Student: The target is the phage-associated protein of the BcepMu gp16 family.

Target sequence: MKIDNANHIHAALRAQGMSCRAWGIEHGYHPRTVLDCIKAFAPNMKRKPKRPLSRQIVADLSKTIGVDLLGEENE

Starting binder: MNLEKKGRKILKIFEDSVKMNYEDYRKEGKSFEEFERAMRGDFEYLKNKYKDDPELVRELEKVLEFYLKKYKALQ

Predicted starting complex, target first:
């Protein structure tokens, strides 16, 4: 599945049977924070999270959907 | 209740998610029925995920039904 925008991320989660809300709850993240991260840091936004929590969320999302959304977080 | 620390966190976040999404759905002009369907879907996912922890599932269901009843009465 091509992952470029926020809708693609939502679709990838739905393909695994979950909303981003349920994914967040399962991982201990507040759903509003998860929604904001998906909107702000989808690949088409060409932005990287700088705050530790946002980086953690996007890293965990990347593991779930099988696409590296961070690209440069491995320092 | 006799929930473990992790279960209490999941329950708190689920409760916050239900309250937050009610307000978001109202702001977006979405129907109560659409809101209810989304929250029940999230619960069904969590119920399956935590099927080995029936006390947590029961507490999640109590939260869901409490807020659905409360918000339906406001319609």
């Amino acid at each position: 599945m091509k992952i470029d925008n926020a809708n693609h991320i939502h679709a990838a989660l739905r393909a695994q049977g979950m909303s981003c809300r349920a994914w967040g709850i399962e991982h201990g993240y507040h759903p509003r924070t998860v929604l904001d991260c998906i909107k702000a840091f989808a690949p088409n936004m060409k932005r990287k999270p700088k705050r530790p929590l946002s980086r953690q969320i996007v890293a965990d999302l990347s593991k779930t959907i099988g696409v590296d959304l961070l690209g440069e977080e491995n320092e | 209740m006799n929930l473990e620390k992790k279960g209490r966190k999941i329950l708190k976040i689920f409760e916050d998610s239900v309250k937050m999404n009610y307000e978001d759905y109202r702001k977006e002009g979405k129907s109560f029925e659409e809101f209810e369907r989304a929250m029940r879907g999230d619960f069904e996912y969590l119920k399956n995920k935590y099927k080995d922890d029936p006390e947590l599932v029961r507490e999640l269901e109590k939260v869901l039904e409490f807020y659905l009843k409360k918000y339906k009465a406001l319609q």

Tutor: All the structures and effects on binding discussed here are computed predictions, not laboratory measurements.

Student: What does Y50F, in the binder's second helix, do?

Tutor: It is predicted to be strongly beneficial, and this mutant becomes the baseline. Tyr50 only grazes the target's Glu26, whereas Phe50 rests against it, and the binder's Leu46 now reaches Glu26 too. Removing the hydroxyl probably lets the ring settle against the nonpolar stretch of the glutamate side chain.

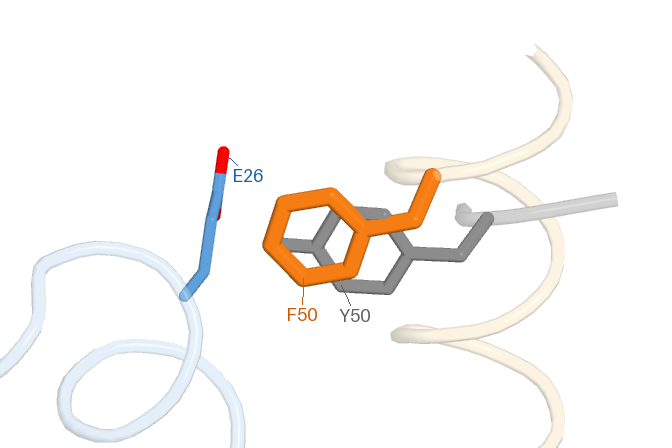
Y50F beside the target's Glu26, with the old side chain in gray, the new one in orange and target residues in blue. Throughout, dashed lines are the polar contacts of just the one model drawn; the text counts only contacts that most of the models share.

Student: And the same exchange nearby, Y45F?

Tutor: That mutant is predicted to bind worse, so Tyr45 stays. Either ring lies against the target's Met18 and Ala22, but phenylalanine loses the contact with Glu26, including a hydrogen bond. Here the hydroxyl seems to be useful.

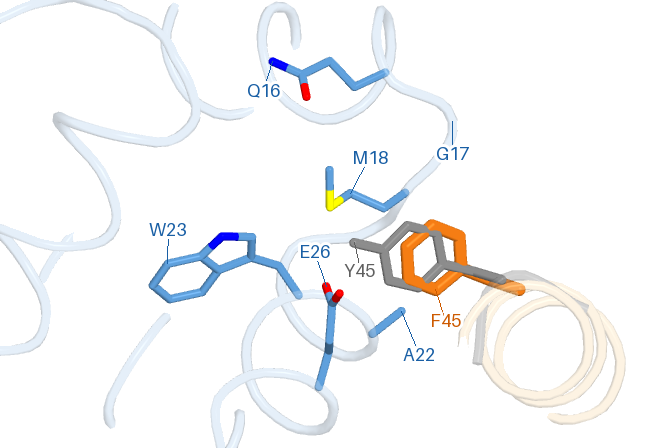
Y45F with the target's Met18, Ala22 and Glu26.

Student: What about I13L, in the first helix?

Tutor: By the model, it is more likely to bind, and it joins Phe50 in the baseline. Leucine keeps isoleucine's contacts with the target's Ile25, Gly28 and Tyr29 and adds His30, perhaps because branching farther from the backbone fits better. Elsewhere, the binder's Met20 gains the target's Pro31. The target's Arg21 gains packing and a hydrogen bond from the binder's Asn21, but loses packing from Asp42.

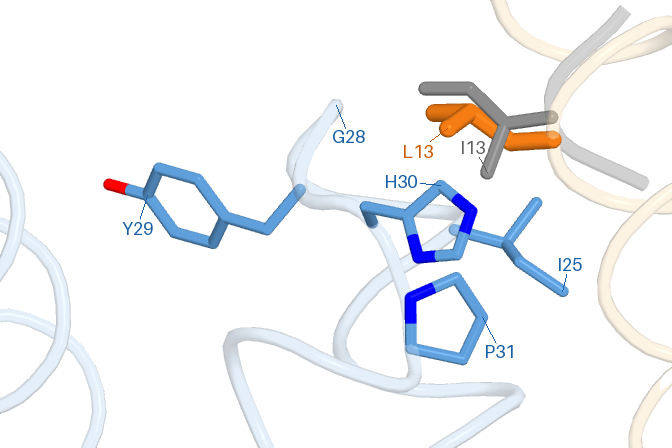
I13L among the target's Ile25, Gly28, Tyr29, His30 and Pro31.

Student: How does L46S fare in the second helix?

Tutor: It is predicted to be highly deleterious and is dropped. Leu46 covers the target's Ile25 and Glu26, and with serine the model cannot place the binder reliably. A small polar side chain presumably leaves that nonpolar surface uncovered.

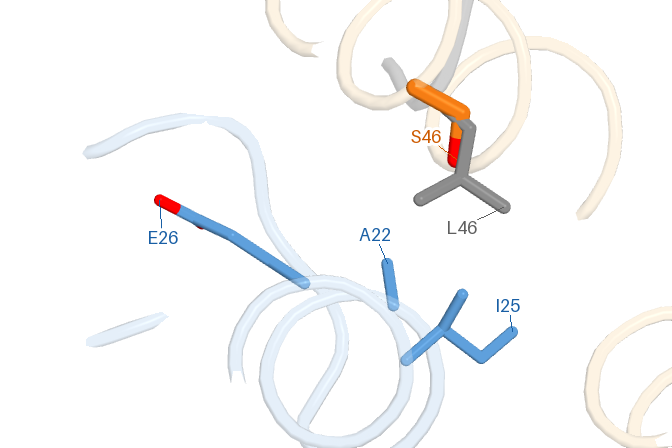
L46S near the target's Ala22, Ile25 and Glu26.

Student: And a larger residue there, L46Y?

Tutor: This mutant is also predicted to bind far worse, so Leu46 remains. Leucine's fit against the target's Ile25 and Glu26 again gives way to an uncertain arrangement. The ring may be too bulky for the space, though there are no dependable contacts to confirm that.

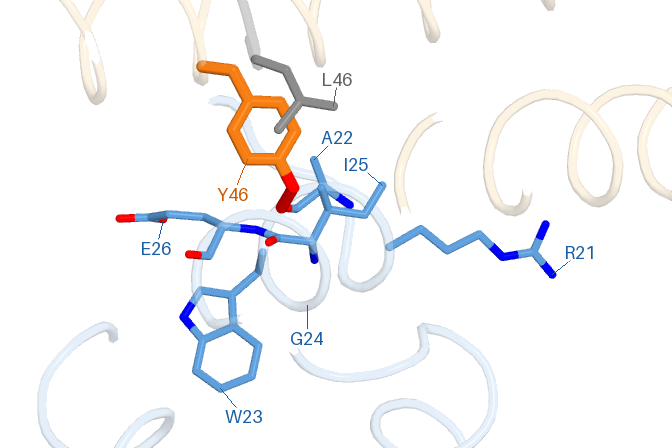
L46Y with the target's residues from Arg21 to Glu26.

Student: What happens with M20S, in the first helix?

Tutor: It is predicted to be neutral, and the baseline stands. Met20 lies across the target's Arg21, Pro31 and Arg32, while serine just brushes Arg32. The target's Arg21 also loses its contacts with the binder's Asn21 and regains packing from Asp42. Methionine's broad contact apparently adds little, or the rearrangement compensates.

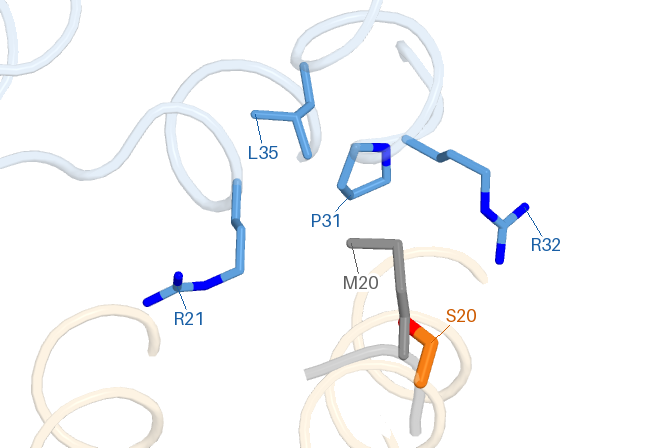
M20S facing the target's Arg21, Pro31, Arg32 and Leu35.

Student: And F14L, on the same helix?

Tutor: The model finds it about as likely to bind, so Phe14 is kept. Both side chains press against the target's Ile25, which suggests that this hydrophobic contact does not require an aromatic ring.

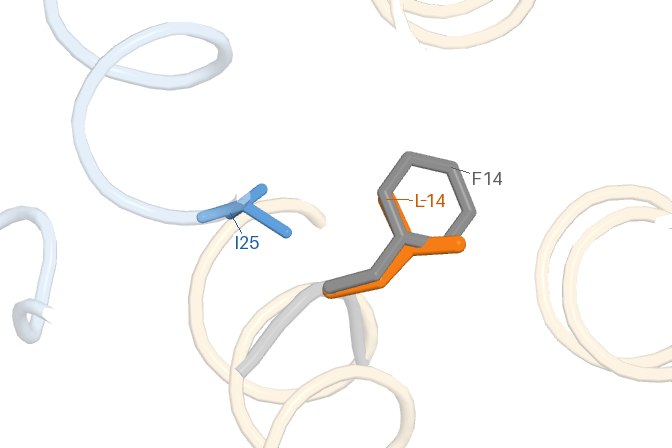
F14L next to the target's Ile25.

Student: What does L46T do?

Tutor: It makes the design much less likely to bind, by the model, and is set aside. Threonine gives up leucine's packing on the target's Ile25 and Glu26 and only skims Ala22. The binder's Leu13 loses Ile25 as well. Threonine is probably too short and polar, and it is generally less at home in a helix.

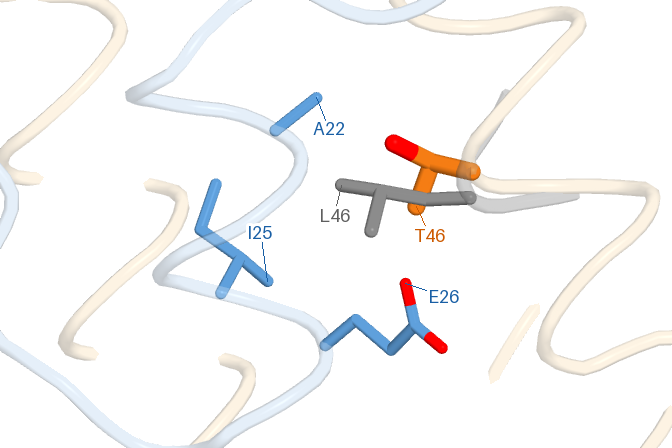
L46T with the target's Ala22, Ile25 and Glu26.

Student: How about D42N, in the second helix?

Tutor: It is predicted to be severely deleterious, so Asp42 stays. Aspartate hydrogen-bonds to the target's Ser19 and sits against Ala22, while the mutant has no trustworthy bound structure. Asparagine is similar in size but uncharged, so the negative charge may matter, especially with the target's Arg21 nearby.

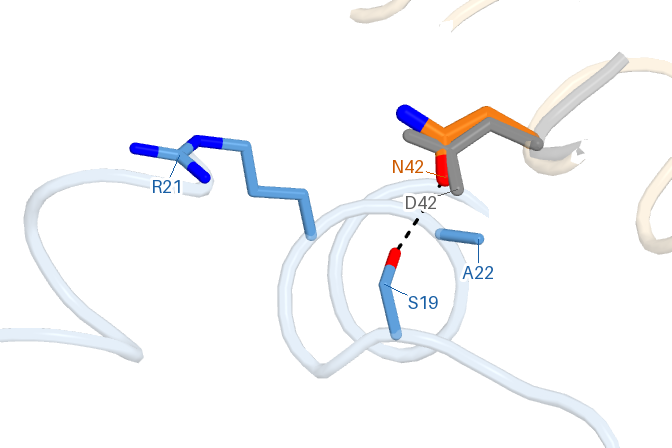
D42N beside the target's Ser19, Arg21 and Ala22.

Student: What comes of Y45R?

Tutor: Predicted binding is about the same, and the baseline keeps tyrosine. Arginine still lies along the target's Met18 and Ala22, replaces the hydrogen bond to Glu26 with a salt bridge, and hydrogen-bonds to the backbone of Gln16. However, the binder's Lys49 loses its own salt bridge to Glu26, so the gains and losses may cancel.

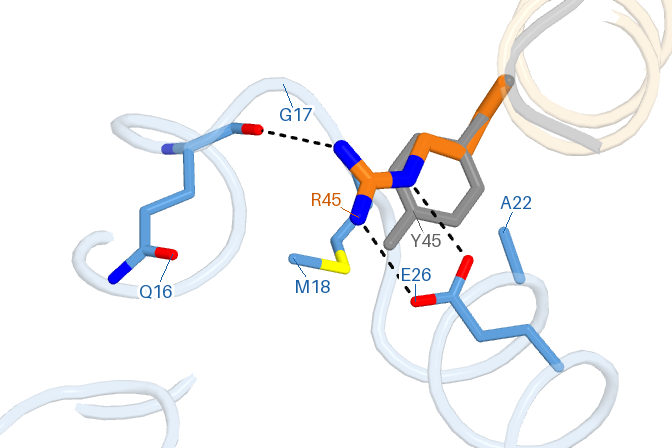
Y45R with the target's Gln16, Met18, Ala22 and Glu26.

Student: And F14I, back in the first helix?

Tutor: That mutant is predicted to bind far worse and is not kept. The binder shifts, and its residue 14 leaves the target's Ile25 for a faint contact with Pro52 and Gln56. The binder's Asn21 loses its hydrogen bond to the target's Arg21, and Phe50 comes away from the target's Glu26. Since leucine is tolerated, isoleucine's branching next to the backbone is a plausible cause.

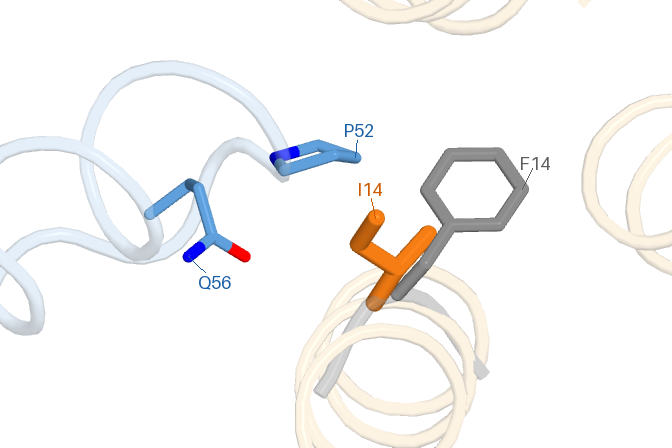
F14I near the target's Pro52 and Gln56, with the old binder laid onto the new pose.

Student: What is the effect of L13K?

Tutor: It is predicted to be strongly deleterious, and Leu13 stays. Lysine retains the target's Gly28 and Tyr29 but loses Ile25 and His30. The binder's Lys9 also loses its packing on the target's Gly28 and its hydrogen bond to that backbone. A charged tip seems a poor substitute for leucine's nonpolar fork.

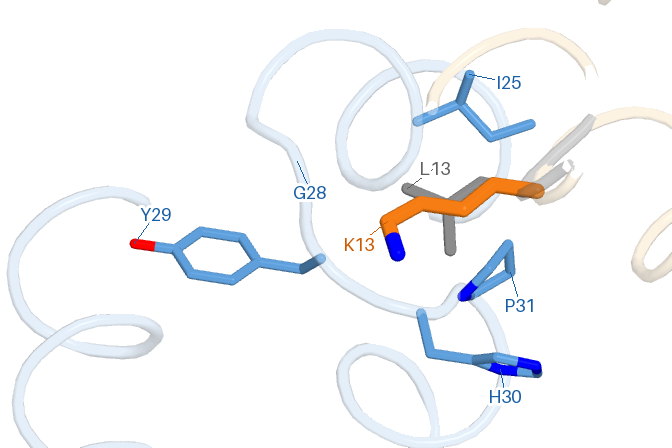
L13K among the target's Ile25, Gly28, Tyr29 and His30.

Student: And K49R, in the second helix?

Tutor: The prediction is neutral, so Lys49 remains. Both residues lean on the target's Glu26 and form a salt bridge with it, so either long, positive side chain appears to serve.

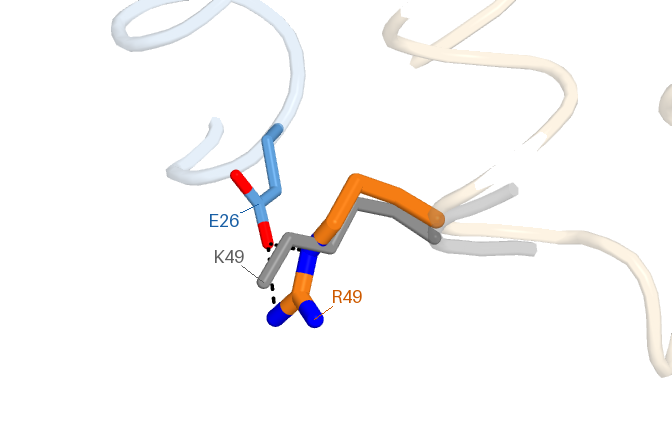
K49R beside the target's Glu26.

Student: How does L13N compare with the baseline?

Tutor: It is less likely to bind, by the model, and is dropped. Asparagine hydrogen-bonds to the backbone of the target's Tyr29 and touches His30 and Pro31, but leucine's packing on Ile25, Gly28 and Tyr29 is gone. The new polar bond apparently does not repay that loss.

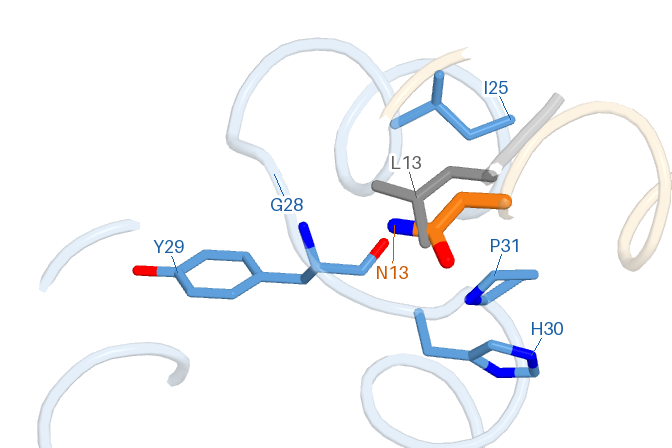
L13N with the target's Ile25, Gly28, Tyr29, His30 and Pro31.

Student: And L13S?

Tutor: It is predicted to bind far worse, leaving the baseline as it is. Leucine spans the target's Ile25 and the loop from Gly28 to His30, whereas with serine the model finds no convincing placement. Serine is probably too small and polar to bridge that surface.

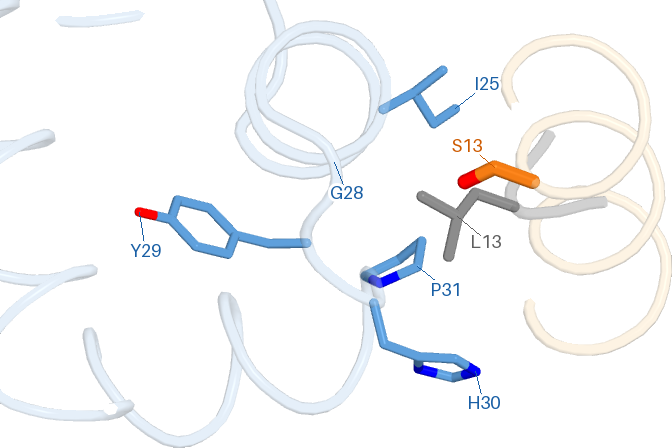
L13S near the target's Ile25 and residues Gly28 to Pro31.

Student: What does N21T do, in the first helix?

Tutor: It is predicted to be beneficial and enters the baseline. The binder's Asn21 both touches and hydrogen-bonds to the target's Arg21, while threonine keeps only the packing. The contacts alone do not explain the gain.

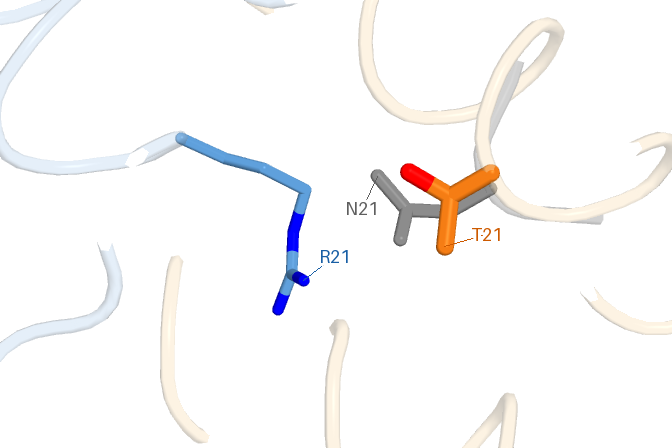
The binder's N21T beside the target's Arg21.

Student: What about D16H, on that same helix?

Tutor: It comes out neutral in the prediction, so Asp16 is retained. Aspartate rests on the target's His30 and hydrogen-bonds to it, while histidine makes no lasting contact with the target. That bond therefore seems dispensable.

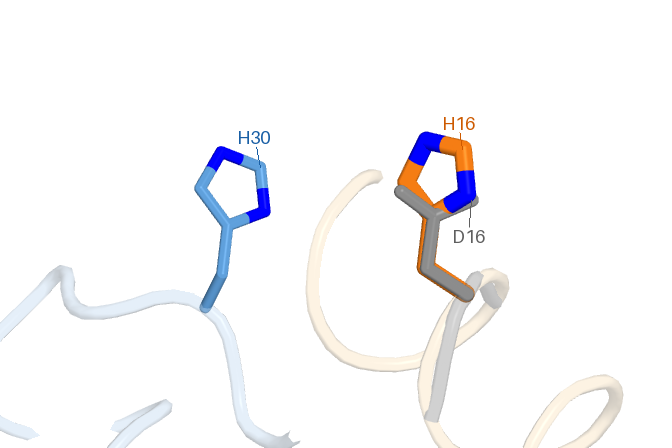
D16H near the target's His30.

Student: And Y45Q, in the second helix?

Tutor: This mutant is predicted to bind about equally well, and Tyr45 stays. Glutamine preserves the packing on the target's Met18 and Ala22 and the hydrogen bond to Glu26, and bonds to the backbone of Ser19. The binder's Leu46 trades the target's Glu26 for Ala22, and Lys49 loses its salt bridge. Tyrosine, arginine and glutamine all offer Glu26 a polar partner, which may be why they are tolerated and phenylalanine is not.

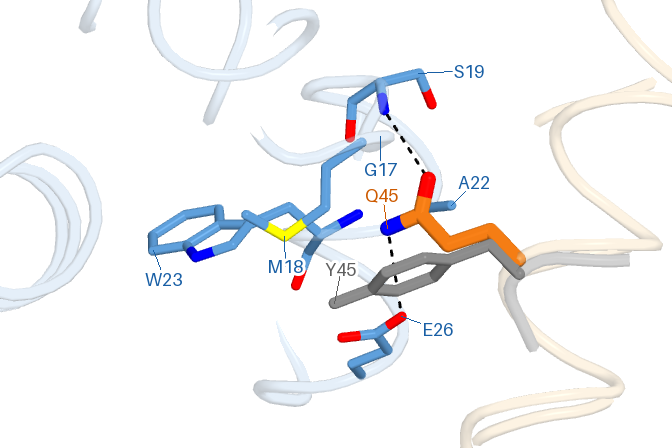
Y45Q with the target's Met18, Ser19, Ala22 and Glu26.

Student: Which design is best overall?

Tutor: The one carrying Y50F, I13L and N21T. It is predicted to bind far better than the start, and its interface is modelled with confidence.

Its sequence: MNLEKKGRKILKLFEDSVKMTYEDYRKEGKSFEEFERAMRGDFEYLKNKFKDDPELVRELEKVLEFYLKKYKALQ

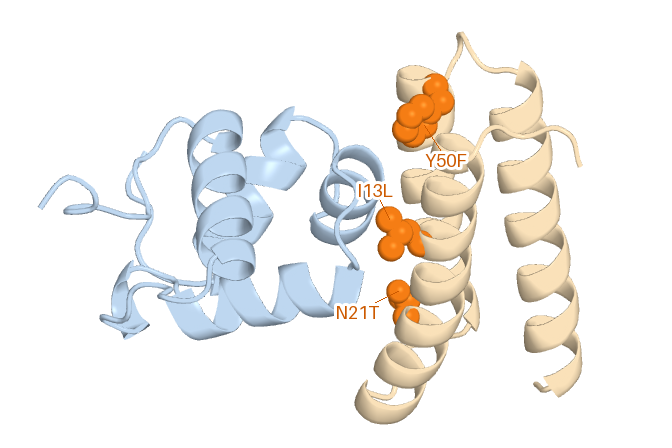
The whole final complex, with the target in pale blue, the binder in pale orange and the side chains changed by Y50F, I13L and N21T as orange spheres.

Student: So what does this target want from a binder?

Tutor: The predictions favor well-fitted hydrophobic side chains around the target's Ile25, the stem of Glu26 and the adjoining loop. On the binder, that means leucine at 13 and 46, phenylalanine or leucine at 14, and phenylalanine rather than tyrosine at 50.

Around that core, they favor Asp42, which in the best design hydrogen-bonds to the target's Ser19 and forms a salt bridge with Arg21, and threonine over asparagine at binder position 21. Position 45 does best with a side chain that covers the target's Met18 and Ala22 while offering Glu26 a polar group. Position 49 accepts lysine or arginine, and 16 and 20 each tolerate the mutation tried.

The predictions argue against polar or charged residues at 13, small polar residues or tyrosine at 46, isoleucine at 14, phenylalanine at 45 and removing the charge at 42.